# Designing a minibinder for tubulin-specific chaperone A

The target is tubulin-specific chaperone A from *Carpediemonas membranifera*.

Target sequence: MEKQLKIKLGVVKRTTKDVYSYHKEVEEETAKLPSFTDEFKIKQQKESIAESKLMVRDSKKRLGTALAELKAMVSDNIAVETSEDGAEVKKAIKEAEEAIAME

Starting binder: SREERRELLRELREAIRQFREALQELREVIAEIRANAGPDDPFLSRRDRQQLNRAIQRLNRPLEAVIHWARKLARA

All structures and binding effects here are predictions, not measurements, and may be mistaken.

## The two helices and their connecting loop

What does E11F/R54H do? Binder E11, in helix 1, forms a salt bridge with target K41. Binder R54, in helix 2, pairs with target E25 and lies against Y22 and M55.

Result: The variant ranks far better and becomes the running best. F11 rests on target K41. H54 keeps the Y22 and M55 contacts and hydrogen-bonds to target E25 and E51. Its compact, polar ring may suit this partly acidic, partly hydrophobic patch, though either edit could contribute.

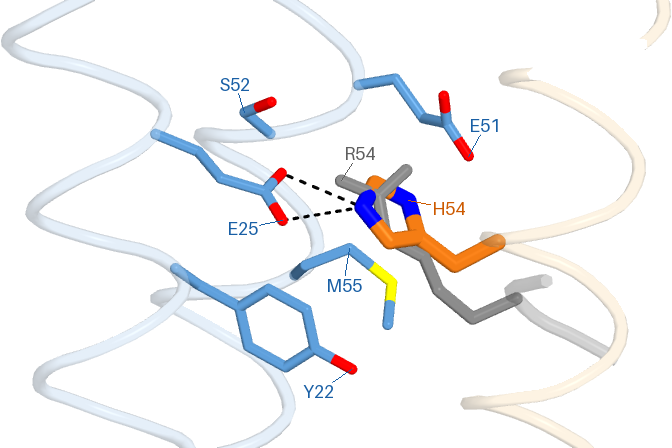
R54H with target Y22, E25, E51, S52 and M55 (old side chain gray, new orange, target blue). These views use one predicted model apiece and draw its polar contacts as dashes; only those that persist from model to model count as bonds in the text.

What about F11E/D40G? Binder F11 leans on target K41, while D40, in the binder's loop, pairs with target K3 and touches I7.

Result: Affinity is expected to improve, and this becomes the running best. E11 regains its salt bridge, and G40 only grazes target I7 and V11. Restored charge pairing or a more flexible loop could be responsible.

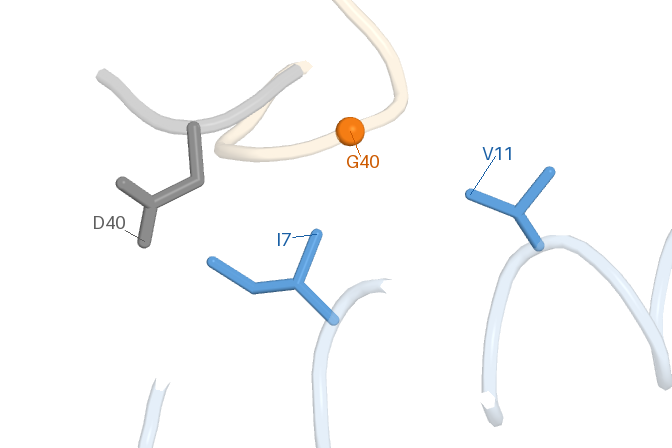
D40G near target I7 and V11, with the old binder overlaid on the new pose.

How does H54R/Q57A fare? Binder H54 hydrogen-bonds to target E25 and E51, and Q57, one helical turn along, also touches E51.

Result: It ranks far worse and is dropped. R54 pairs with target E25 but loses E51 and M55, and A57 makes no lasting contact. Alongside the first variant, this suggests that histidine fits the patch better than arginine.

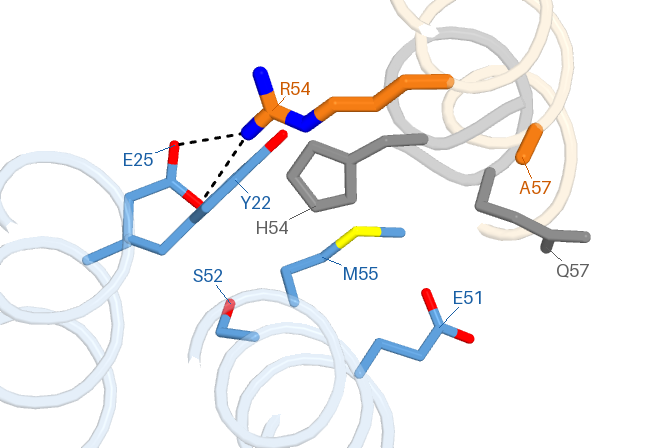
H54R/Q57A with target Y22, E25, E51, S52 and M55.

## Along helix 2

What follows from Q57K/E64I? Binder Q57 touches target E51, and binder E64 sits near the similarly charged target E47.

Result: The ranking is about the same, so the running best stays. K57 adds a salt bridge to target E51 and I64 meets target F40, but these plausible contacts bring no evident net gain.

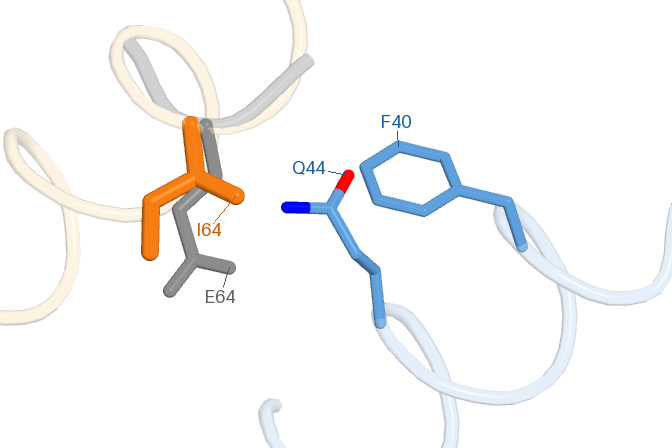
E64I with target F40 and Q44.

What does R27Q/Q50M change? Binder R27, in helix 1, has no regular partner, while Q50 hydrogen-bonds to target R62.

Result: Expected affinity is essentially unchanged, and neither edit is kept. Q27 remains unengaged, M50 lies against target M55 and D58, and binder R46 pairs with D58. These contacts may offset the lost hydrogen bond.

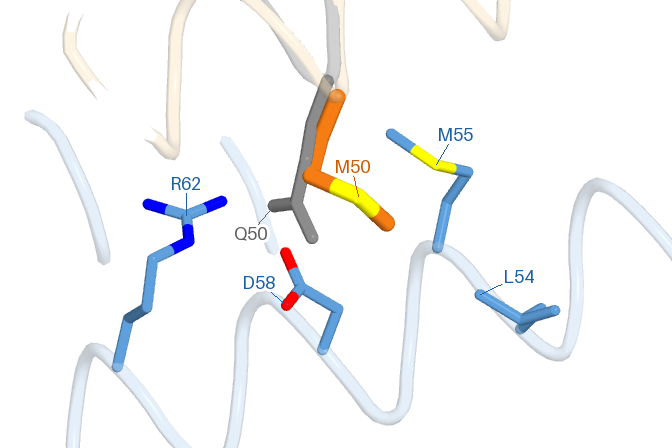
Q50M with target L54, M55, D58 and R62.

And Q50I/E64Y? This replaces the binder's hydrogen-bond partner for target R62 and its acidic residue near target E47.

Result: It ranks about level with the running best, which stands. I50 rests against target R62 and Y64 against target F40. Both positions appear to tolerate different chemistry.

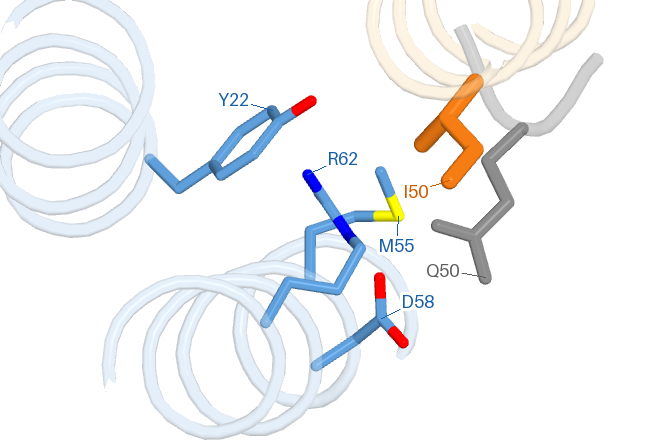
Q50I with target Y22, M55, D58 and R62.

## Around target F40 and K41

What happens with E11F/H68R? Binder E11 pairs with target K41, and H68, late in helix 2, lies on target F40.

Result: The variant ranks far worse and is discarded. No reliable binding arrangement emerges, so contacts cannot explain the drop. F11 appeared in an earlier improvement, which casts suspicion on R68 without isolating it.

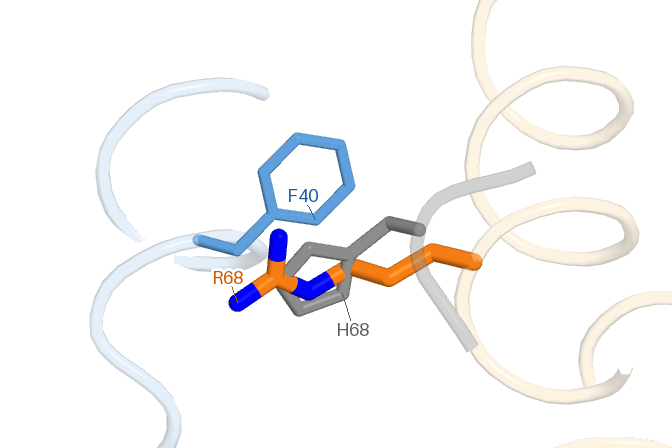
H68R with target F40.

How does E11Y/E64R compare? Both edits remove binder glutamates, one paired with target K41 and one near target E47.

Result: Affinity is expected to fall sharply, and the running best holds. Y11 touches target K41, and R64 forms a salt bridge with target E47. Losing the K41 charge pair may contribute, but the first variant improved despite that loss, so the explanation is incomplete.

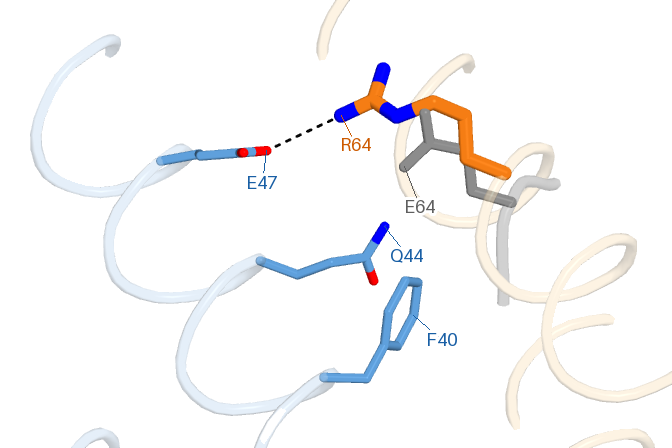
E64R with target F40, Q44 and E47.

## The middle of helix 2

What comes of H54K/Q57G? Binder H54 sits among target Y22, E25, E51 and M55, with binder Q57 against E51.

Result: It ranks far worse and is set aside. The binder shifts, K54 hydrogen-bonds only to target Y22, and G57 loses contact. Lysine probably cannot reproduce the ring's fit, and glycine may destabilize the helix.

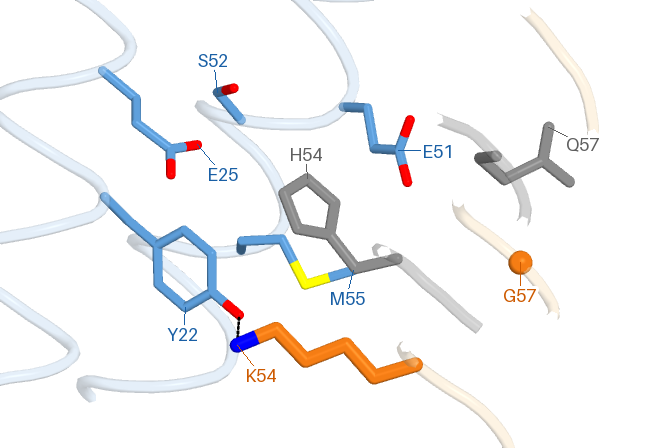
H54K/Q57G with target Y22, E25, E51, S52 and M55.

What does R61P/A65T do? Binder R61 makes a backbone hydrogen bond with target Q44 and touches S48. Binder A65 sits against target F40.

Result: A large loss of affinity is predicted, so neither edit stays. P61 touches target Q44 without the hydrogen bond. T65 still meets target F40, but binder W69 no longer does. Proline likely distorts the helix, and branched threonine may crowd its neighbors.

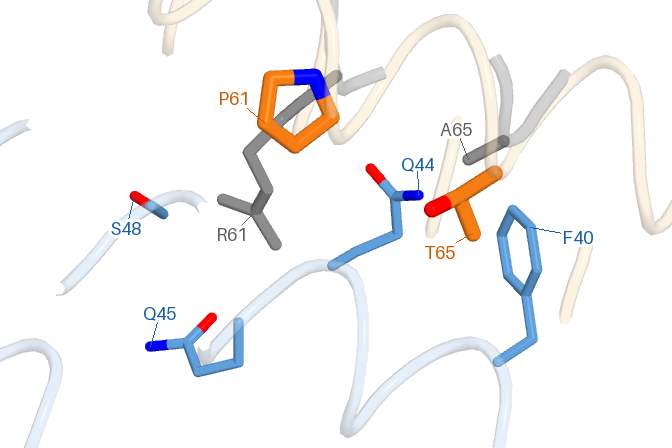
R61P/A65T with target F40, Q44, Q45 and S48.

Where does Q50I/Q57L land? Binder Q50 hydrogen-bonds to target R62, and Q57 lies against target E51.

Result: It ranks much the same and is not adopted. I50 contacts target R62, and L57 just brushes E51. Binder H54 trades its hydrogen bond to target E25 for one to Y22. Neither glutamine seems essential.

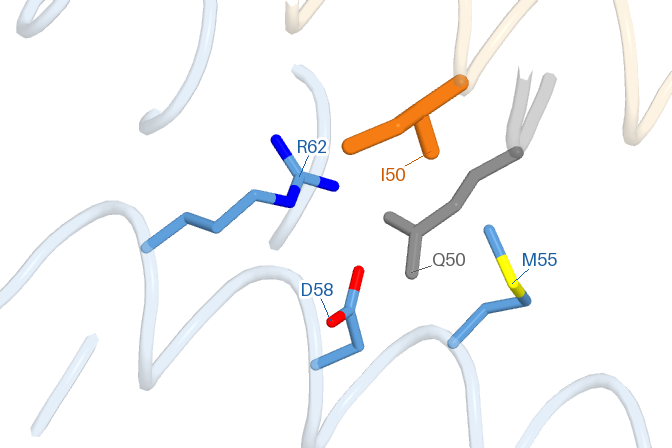
Q50I with target M55, D58 and R62.

What about R61M/A65S? The outgoing binder residues contact target Q44 and S48 (R61) and target F40 (A65).

Result: This pair ranks worse and is dropped. M61 retains both contacts and adds target E47, while S65 keeps F40 and hydrogen-bonds to Q44. Binder H54 sits less closely against target E51. Removing a positive charge near these acids may hurt, as may serine's weaker preference for helices.

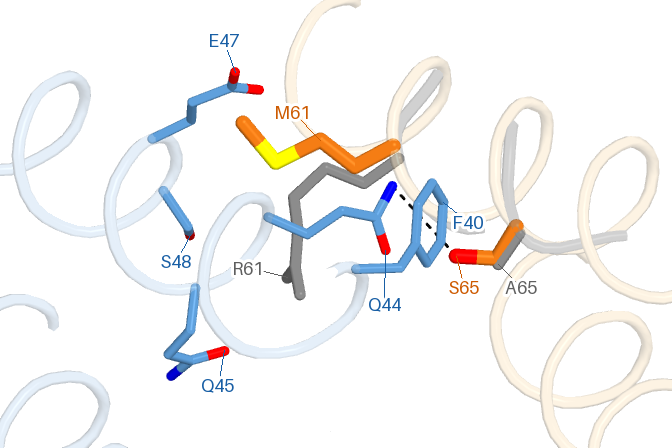
R61M/A65S with target F40, Q44, Q45, E47 and S48.

## Around target R14 and Y22

How does E32K/Q51L fare? Binder E32, in helix 1, has only a glancing contact with target R14, as binder Q51 does with target Y22.

Result: The edits are expected to reduce affinity and are not kept. K32 has no stable partner, and L51 still only skims target Y22. The contacts explain little, though reversing a charge near target R14 could be unfavorable.

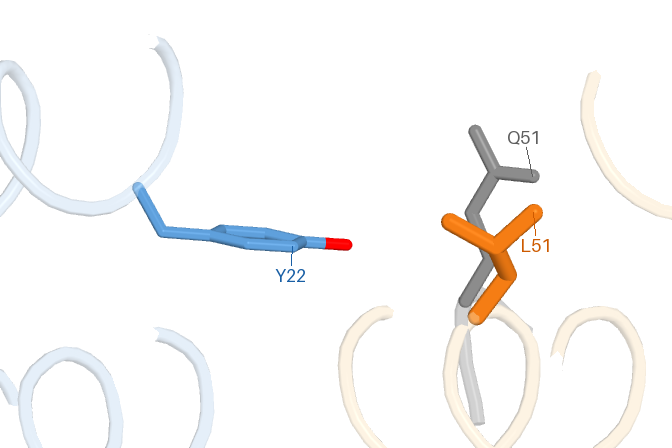
Q51L with target Y22.

What happens with N36K/R47K? Binder N36, ending helix 1, touches target R14. Binder R47, early in helix 2, pairs with target D18 and lies against R14 and R62 despite their shared charge.

Result: It ranks far worse, leaving the running best in place. The binder docks differently, and neither lysine holds a contact. Lysine lacks arginine's flat, stackable end group, which may matter here, and K36 could be repelled by target R14.

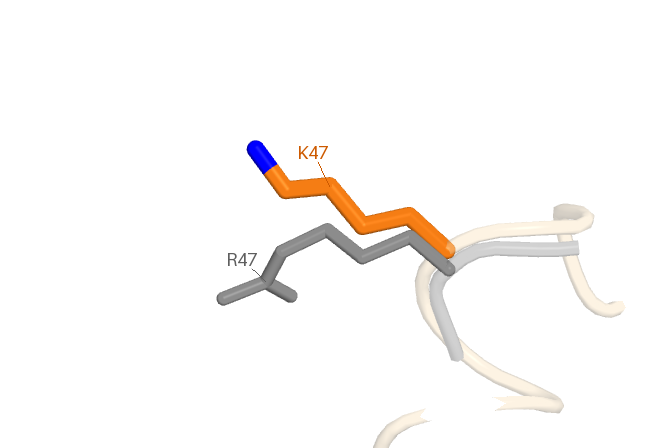
R47K, with the old binder overlaid on the new pose and no target residue near enough to draw.

What does R47F/H68F change? Binder R47 contacts target R14, D18 and R62, while binder H68 rests on target F40.

Result: Predicted affinity drops steeply, and the variant is discarded. F68 keeps target F40, while F47 meets target V11 and R14 but cannot pair with D18. Binder D41 loses its salt bridge to R14, and binder H54 its hydrogen bonds. Hydrophobic contact apparently cannot replace this polar network.

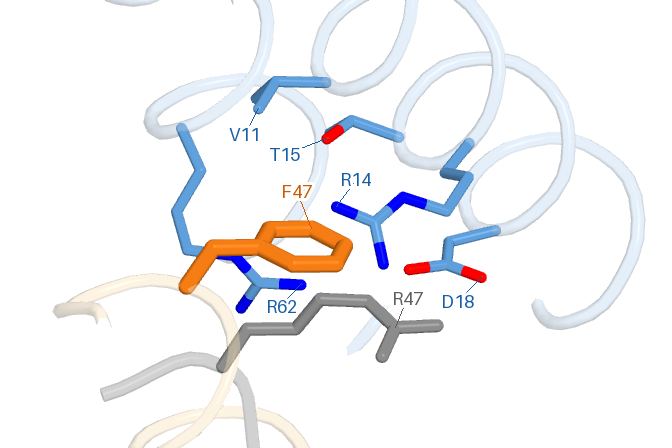
R47F with target V11, R14, T15, D18 and R62.

How does Q57E/R61F compare? Binder Q57 touches target E51, and R61 contacts target Q44 and S48.

Result: It ranks far worse and is not adopted. In a different binding arrangement, E57 is unengaged and F61 lies among target Y22, M55, D58, S59 and R62. Repulsion from target E51 and the new ring's preference for a more hydrophobic patch could both drive the move.

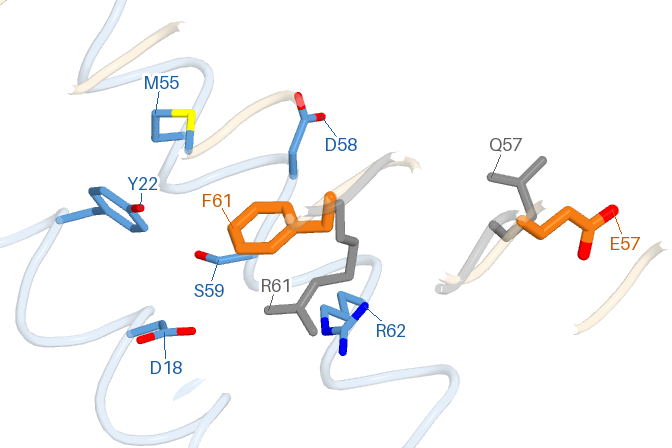
Q57E/R61F with target D18, Y22, M55, D58, S59 and R62, with the old binder overlaid on the new pose.

## The whole interface

The overall best carries D40G/R54H and ranks far better than the start.

Final binder: SREERRELLRELREAIRQFREALQELREVIAEIRANAGPGDPFLSRRDRQQLNHAIQRLNRPLEAVIHWARKLARA

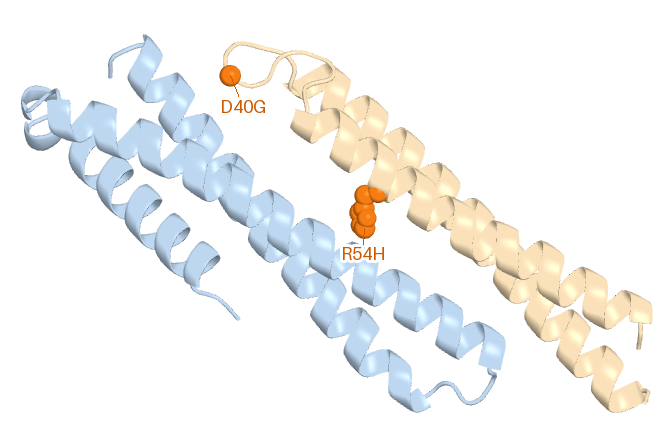
The final complex, with the target pale blue, the binder pale orange and side chains that differ from the start as orange spheres.

The predictions favor a binder that presents helix 2 to the target, although paired edits leave each position's role an inference. At the center, they favor histidine at 54, which combines contact with target Y22 and M55 with hydrogen bonds to E25 and E51. On either side, they favor arginine at 47, paired with target D18, and at 61, beside target Q44 and S48.

Around target F40, the favored design keeps a small A65 and the rings of H68 and W69. Binder E11 and D41 supply acids for target K41 and R14, and glycine is accommodated at loop position 40.

Binder positions 50, 57 and 64 accept several substitutions without predicted gain. The predictions argue against long, basic side chains at 54, replacing either flanking arginine, and putting proline or glycine in the middle of helix 2.